An isoleucine at the end of a helix is the landmark of this site on RclR, the RCS-specific HTH-type transcriptional activator from Eubacteriales. The binder is a nanobody whose CDR1 and CDR3 loops meet over that residue. Every structure described here, and every gain, loss or lack of change, is computed rather than measured.

Target sequence: MLLAETETIRSQNIETNGVDIERVKTMMQYIHEHYMERLTLGSIANAANISNRECARCFQRCIGISPVNYLNDYRVRMAAQMLLQTSDSVLTISENCGFSSSSYFARVFHDAMNCTPKEYRRDH

Starting nanobody: QLQLVESGGGLVQAGGSMRLSCAASRNIVLYGIGWHRQAPGKQRELVAKIGSDSTTYADSVKGRFTISRDNTKNTVYLQMNSLKVEDTAVYYCAATPDGSLLDYWGQGTQVTVSS

This is the structural model for those sequences.
């Protein structure tokens, strides 16, 4: 009884507000425009004029993933498009998507797509 | 974590109508929301998707199905008219944060269209 009521109260207290939504929208827009550059949590947070801590909290509250994971997801999405739309090497695509390491790119891509970049290009 | 719960499925005669609902556990303004379906022995296919400023429909349902959203209720609807036996499937709601590859899926609701 008490645990069920506590869980209900906790669930009801997890909510987002319009300010959080506009901040995350602004930071998403910044990520979409700058993903190819070196980004830090600080530069993303500065786009919405908030602290690094509040940036992470806003992302968690609004979409349930960290800003870094969102950035990596977006970069993988862009890389997947480039793999199909260009003949650029995997290394070049990794660099054009803002990854500092091709091995890190390969890991993040595989985790998101369940295949390697080379396999993705071949099979799509 | 986003949870999605489908409802409104069931048995309907061909030519009939049915409305599916997908209730989300949090605000969905920053998500693209879609309905997929999987008939027995077939691959899951997109039926309809609604984003912030666009909608997309599979060719097989255009003119018969309408997707809509009510952000104040965190709910997405699929209005299905002129139902055909071929529309029989488990219908799944799926949500993706704008610009992300991460998908959240509901449990599915069965739609059965009898002749």
């Amino acid at each position: 009884m008490l645990l069920a009521e506590t869980e209900t109260i906790r669930s009801q207290n997890i909510e987002t507000n319009g300010v959080d939504i506009e901040r995350v929208k602004t930071m998403m827009q910044y990520i979409h425009e700058h993903y190819m550059e070196r980004l830090t949590l600080g530069s993303i947070a500065n786009a919405a004029n908030i602290s690094n801590r509040e940036c992470a909290r806003c992302f968690q509250r609004c979409i349930g993933i960290s800003p870094v994971n969102y950035l990596n997801d977006y970069r993988v999405r862009m890389a997947a498009q480039m793999l199909l739309q260009t003949s650029d090497s995997v290394l070049t695509i990794s660099e054009n998507c803002g990854f500092s390491s091709s091995s890190y790119f390969a890991r993040v891509f595989h985790d998101a797509m369940n295949c390697t970049p080379k396999e993705y290009r071949r099979d799509h | 974590q986003l949870q999605l719960v489908e409802s409104g499925g069931g048995l309907v005669q061909a030519g009939g109508s049915m409305r599916l609902s997908c209730a989300a556990s949090r605000n969905i303004v920053l998500y693209g929301i879609g309905w997929h379906r999987q008939a027995p022995g077939k691959q899951r296919e997109l039926v309809a998707k609604i984003g912030s400023d666009s909608t997309t429909y599979a060719d097989s349902v255009k003119g018969r199905f309408t997707i809509s959203r009510d952000n104040t209720k965190n709910t997405v609807y699929l209005q299905m008219n002129s139902l055909k036996v071929e529309d029989t499937a488990v219908y799944y709601c799926a949500a993706t944060p704008d610009g992300s590859l991460l998908d959240y899926w509901g449990q599915g609701t069965q739609v059965t269209v009898s002749s």

Residues are numbered sequentially along each chain, without an antibody numbering scheme. The landmark is target Ile63, and the binder's Leu30, Tyr31 and Pro97 rest against it. From CDR1, Leu30 also covers target Ile21, Val24 and Lys25, while Arg26 hydrogen-bonds to the backbone of target Gln60 and Arg61. From CDR3, Asp98, Ser100 and Leu101 line the target helix that carries Tyr70, Asp73, Val76 and Arg77. Each mutant is made from, and compared with, the best design so far, called the baseline.

What happens when G99E puts an acidic side chain into CDR3?

Result: The substitution is predicted to be harmful. Binder Gly99 only grazes target His32, Tyr70, Tyr74 and Arg77. Glutamate might seem a natural partner for that arginine, but the mutant cannot be placed reliably on the target, so no new contacts are available to explain the loss. The baseline stands.

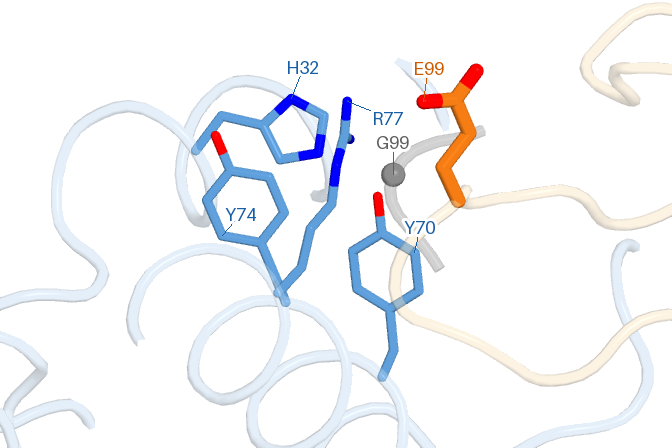
G99E is laid onto the earlier design's pose, with the old residue in gray, the new side chain in orange and target His32, Tyr70, Tyr74 and Arg77 in blue. In every panel, a dashed line is a polar contact in that particular model; a bond that most other predictions lack is treated as absent in the text.

How does CDR1 respond to N27I, a polar residue turned hydrophobic?

Result: It is predicted to be harmless, with no real gain either. Binder Asn27 brushes target Ile21 and Cys62, whereas isoleucine packs against Thr16 and Ile21 and makes a backbone hydrogen bond to Asn13. Meanwhile binder Leu30 loses its contact with Ile21, so the changes may cancel. Asn27 stays.

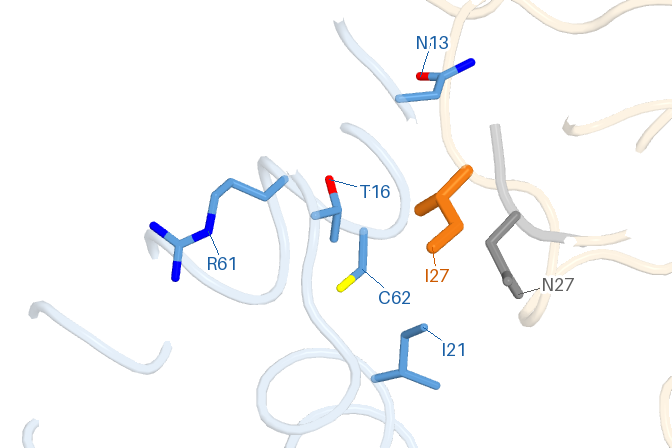
N27I is shown with target Asn13, Thr16, Ile21, Arg61 and Cys62.

What does an aromatic ring in CDR3, S100Y, do?

Result: This mutant is predicted to be harmful and is set aside. Binder Ser100 lies against target Tyr70 and hydrogen-bonds to Asp73. The tyrosine version has no trustworthy pose, so it is only a guess that the ring is too large for the serine's place.

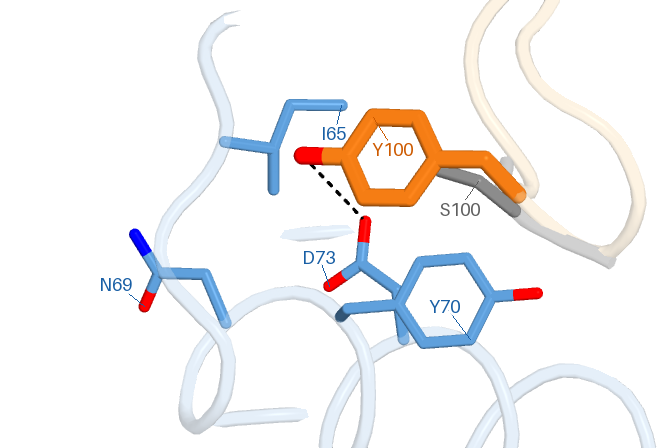
S100Y appears beside target Ile65, Asn69, Tyr70 and Asp73.

What follows when D103Q removes a negative charge from CDR3?

Result: The change is predicted to be helpful, and the mutant becomes the baseline. Neither aspartate nor glutamine keeps a steady contact with the target here. Elsewhere, binder Leu30 gains packing against target Cys62. An indirect effect on the loops is possible, but the contacts do not establish a cause.

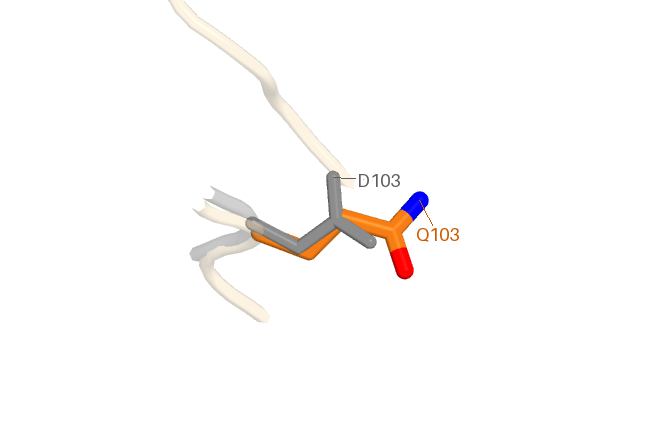
D103Q is shown with no target residue close enough to be drawn.

How does threonine, small and branched, fare in CDR3 as G99T?

Result: It is predicted to be very harmful, and glycine stays. The light touch of binder Gly99 on target His32, Tyr70, Asp73, Tyr74 and Arg77 gives way to an uncertain pose. Branching next to the backbone may restrict a loop shape that glycine adopts easily.

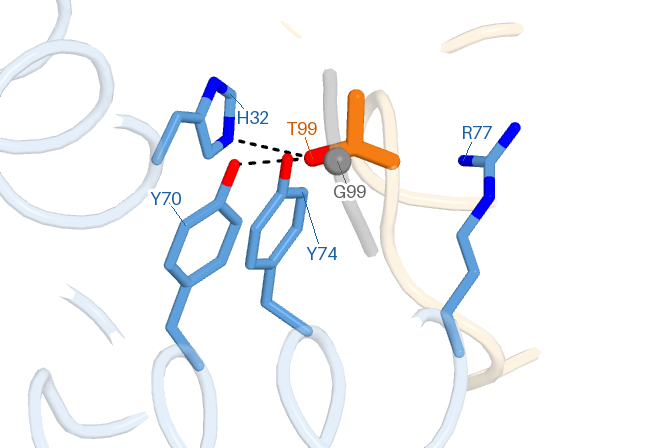
G99T is drawn among target His32, Tyr70, Tyr74 and Arg77.

Does one extra carbon in CDR1, V29I, make a difference?

Result: It does, and the difference is predicted to be harmful. Valine and isoleucine both lean on target Ile21, so the contacts leave the loss unexplained. The baseline keeps Val29.

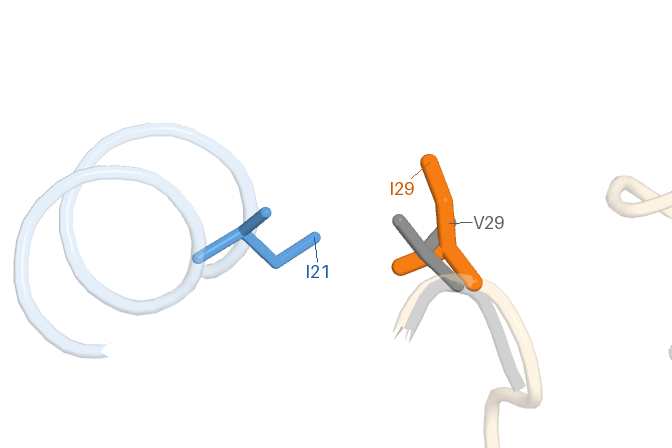
V29I is shown next to target Ile21.

What comes of stiffening CDR3 with D98P?

Result: Proline is predicted to be strongly harmful and is dropped. It keeps the backbone hydrogen bond that binder Asp98 makes to target Tyr70 and adds packing against Met28 and Ile63, but the nanobody shifts. Binder Arg26 gives up its bond to the backbone of target Arg61, and binder Leu30 leaves target Lys25 and Cys62. Other contacts appear, including binder Asn27 with the Arg61 backbone and binder Leu101 with target Met113, but they seem not to make up for the displacement.

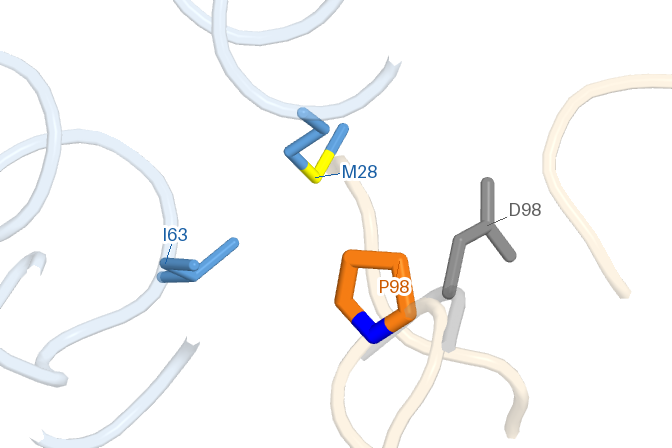
D98P appears with target Met28 and Ile63.

What if Y31F takes the hydroxyl off a CDR1 ring?

Result: Removing it is predicted to be helpful, and Phe31 joins Gln103 in the baseline. Binder Tyr31 packs against target Ile63 and hydrogen-bonds to its backbone. Phenylalanine cannot make that bond, but it covers Cys62 as well as Ile63, and binder Tyr104 now bonds to the Ile63 backbone. The gain may come from a better nonpolar fit that still leaves the target backbone with a partner.

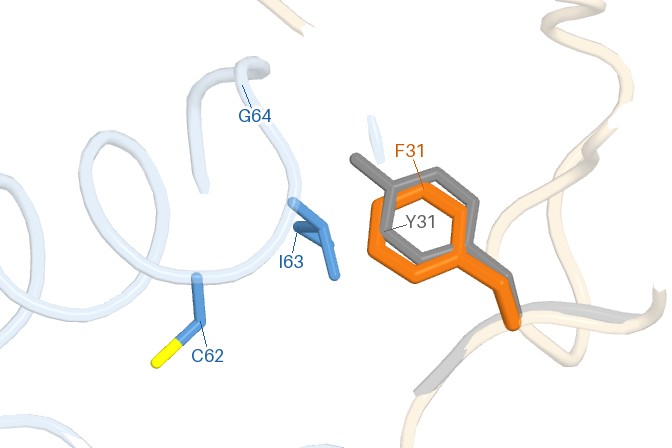
Y31F is drawn with target Cys62, Ile63 and Gly64.

How does CDR3 take the small polar side chain of G99S?

Result: Despite its size, serine is predicted to be very harmful. Where glycine only skims the target, it packs against Tyr74 and hydrogen-bonds to Arg77, while binder Asn27 loses its packing against target Ile21. The new contacts may cost the loop its preferred geometry. The baseline is unchanged.

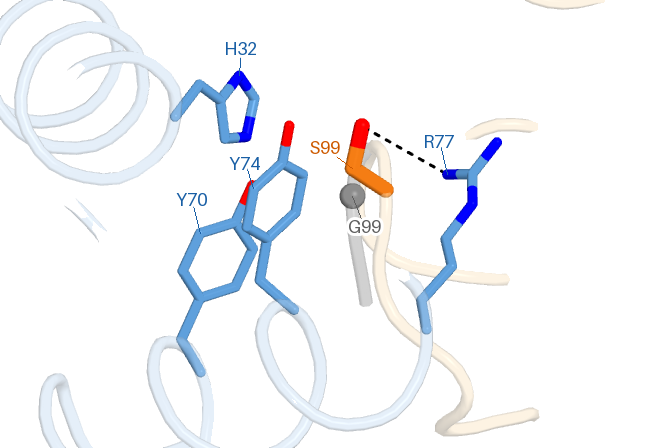
G99S is shown near target His32, Tyr70, Tyr74 and Arg77.

What is the effect of L102H, which trades a CDR3 leucine for a polar ring?

Result: This substitution is predicted to be helpful and is carried forward. Binder His102 preserves the leucine's packing against target Ile65 and adds a backbone hydrogen bond to target Asp73. Because that bond comes from the binder's main chain, histidine may act by letting the loop settle more favorably against the helix.

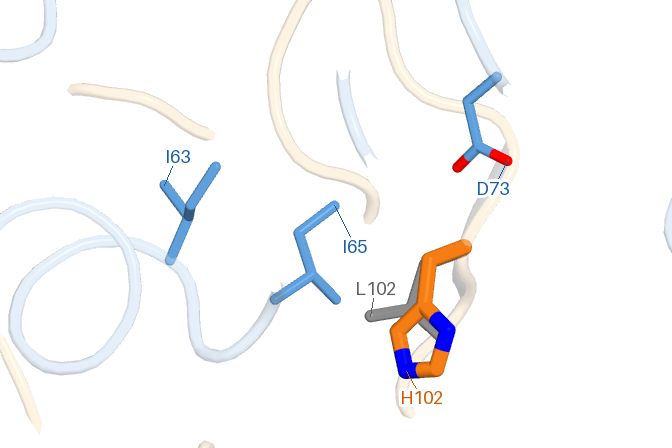
L102H appears alongside target Ile63, Ile65 and Asp73.

Where does G99V, a compact hydrophobic substitution in CDR3, lead?

Result: Valine is predicted to be highly harmful and is not kept. It turns glycine's glancing contacts with target His32, Tyr70, Tyr74 and Arg77 into real packing, but binder His102 loses its backbone bond to target Asp73. As with threonine, a branch beside the backbone may distort the loop.

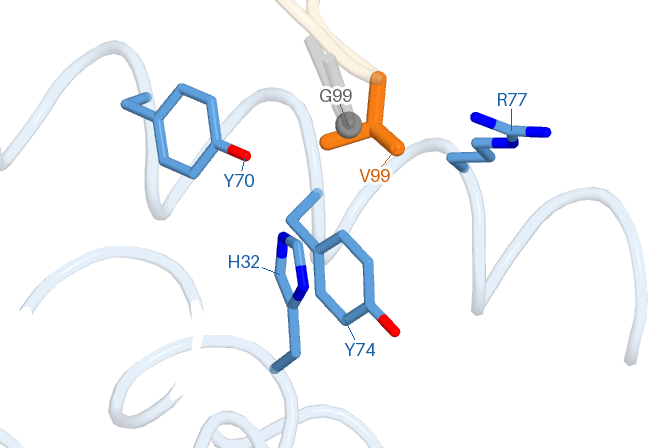
G99V is drawn with target His32, Tyr70, Tyr74 and Arg77.

How does G99E behave now that the baseline carries Y31F+L102H+D103Q?

Result: Again it is predicted to be harmful, so glycine remains. This time there is a pose to examine: binder Glu99 packs against target His32 and Tyr74 and engages Arg77 through a salt bridge and a backbone hydrogen bond. Even paired charges apparently fail to repay the cost of replacing glycine.

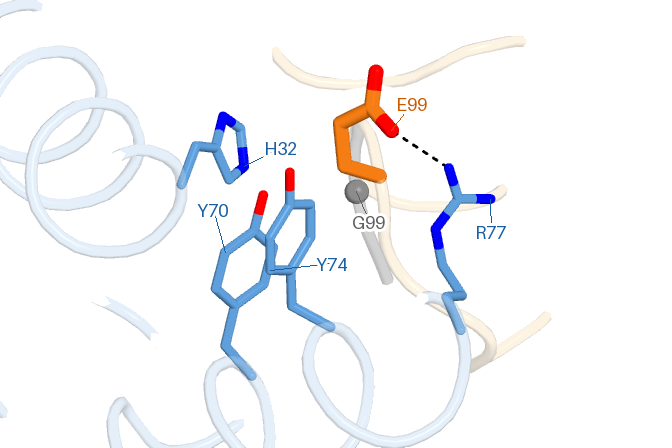
G99E is shown amid target His32, Tyr70, Tyr74 and Arg77.

What about the largest side chain at the same position, G99W?

Result: The mutant is predicted to be very harmful and is discarded. Tryptophan lies against target Met28, Ile63 and Tyr70, a different patch from the one around His32, Tyr74 and Arg77 that glycine brushes. That surface suits a ring chemically, but accommodating such bulk may strain the loop.

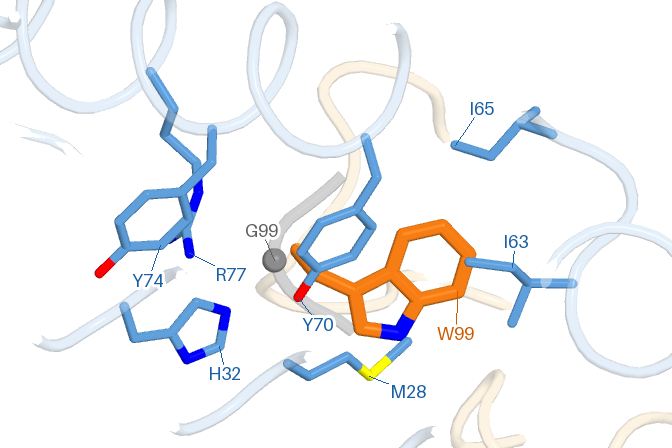
G99W appears with target Met28, His32, Ile63, Ile65, Tyr70, Tyr74 and Arg77.

What happens when S100M gives CDR3 a flexible, nonpolar side chain?

Result: Methionine is predicted to be strongly harmful, and serine stays. It packs against target Ile65, Tyr70 and Asp73 but forfeits the serine's hydrogen bond to Asp73. Its binder neighbors suffer too: Leu101 loses packing against Asp73, His102 comes off Ile65, and Tyr104 loses its bond to the target Ile63 backbone. Together with S100Y, this suggests a position suited to a small hydrogen-bonding residue.

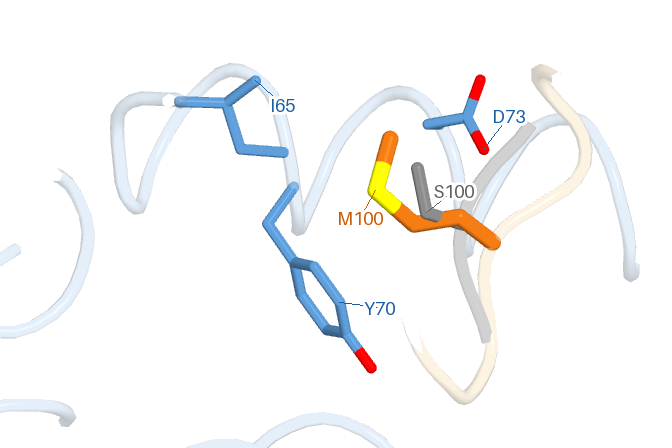
S100M is drawn beside target Ile65, Tyr70 and Asp73.

How does a broader hydrophobic surface in CDR1, L30W, perform?

Result: It is predicted to be very harmful, so the baseline keeps leucine. Binder Leu30 sits among target Ile21, Val24, Lys25 and Ile63. Tryptophan loses Lys25, spreads to Asp20, Met28 and Cys62, and hydrogen-bonds to the Ile21 backbone. The wider footprint does not itself explain the loss, though leucine may simply match the shape of this patch better.

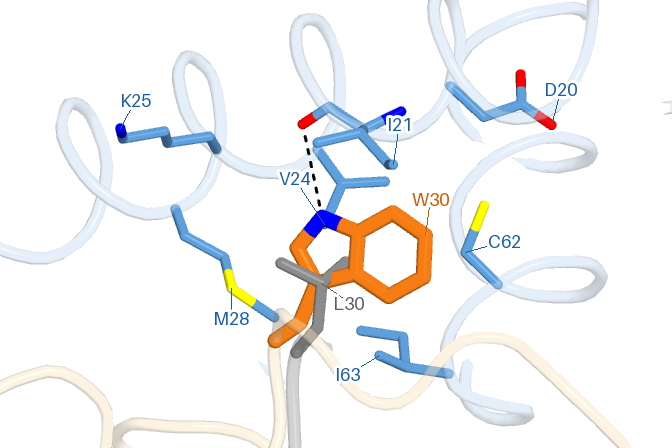
L30W is shown with target Asp20, Ile21, Val24, Lys25, Met28, Cys62 and Ile63.

What does a long, uncharged amide do in CDR3, as G99Q?

Result: Glutamine is predicted to be harmless, about level with the baseline, which stays as it is. It packs against target His32 and Tyr74, which glycine only grazes, and hydrogen-bonds to Arg77 through both backbone and side chain. A slender side chain making these contacts may just offset the loss of glycine. Why the similarly placed glutamate does worse is not clear from the contacts.

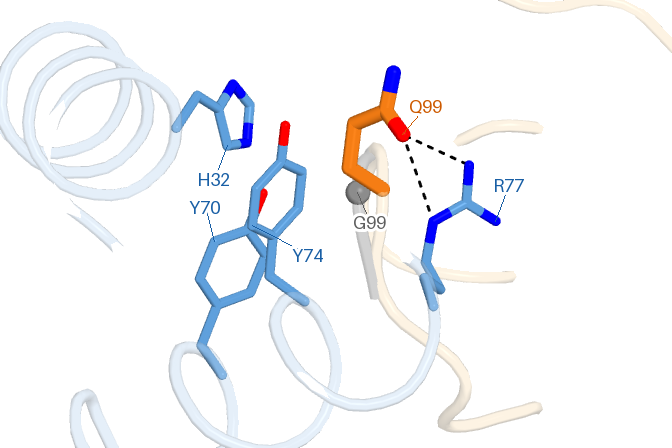
G99Q appears among target His32, Tyr70, Tyr74 and Arg77.

What follows from exchanging rings at the end of CDR3 with Y104H?

Result: The exchange is predicted to be harmful, and tyrosine is retained. Binder Tyr104 hydrogen-bonds to the backbone of target Ile63 and Gly64, whereas histidine makes only faint contact with Ile63. The shorter side chain probably cannot span the gap.

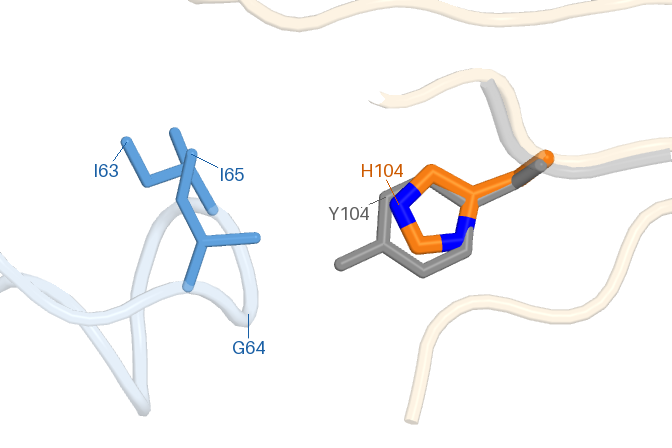
Y104H is drawn near target Ile63, Gly64 and Ile65.

The best design overall is Y31F+L102H+D103Q. It is predicted to be far better than the starting nanobody, and its interface is modelled with confidence.

Final nanobody: QLQLVESGGGLVQAGGSMRLSCAASRNIVLFGIGWHRQAPGKQRELVAKIGSDSTTYADSVKGRFTISRDNTKNTVYLQMNSLKVEDTAVYYCAATPDGSLHQYWGQGTQVTVSS

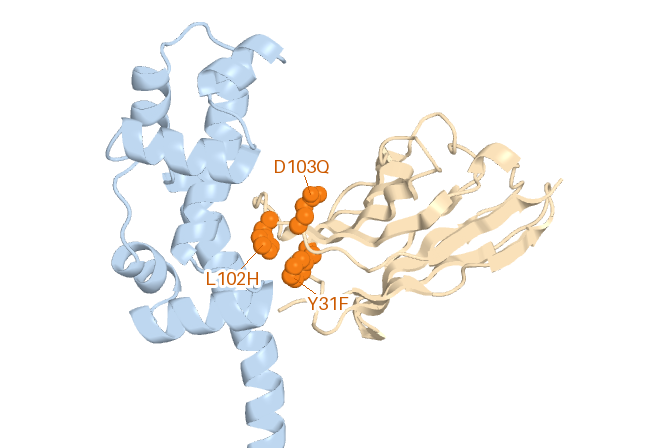
The whole final complex is shown with the target in pale blue, the binder in pale orange and the side chains of Y31F+L102H+D103Q as orange spheres.

Around target Ile21, Cys62 and Ile63, the predictions favor closely fitting nonpolar side chains on the binder: Val29, Leu30, Phe31 and Pro97. The target backbone nearby calls for long hydrogen-bonding residues, with binder Arg26 reaching target Arg61 and binder Tyr104 reaching target Ile63 and Gly64.

Along the target helix from Tyr70 to Arg77, they favor a CDR3 that bonds through its backbone at Asp98, Leu101 and His102. A small, polar Ser100 pairs with target Asp73, Leu101 covers target Val76 and Arg77, and His102 rests on target Ile65. Glutamine is preferred to aspartate at binder position 103, although it makes no steady contact. Position 99 is best left as glycine, with glutamine the only tested replacement that holds level.

The predictions argue against proline at binder position 98, larger side chains at 29, 30 or 100, and histidine at 104. Added contacts alone are a poor guide on this target, especially when they come at the expense of a neighbor's hydrogen bonds.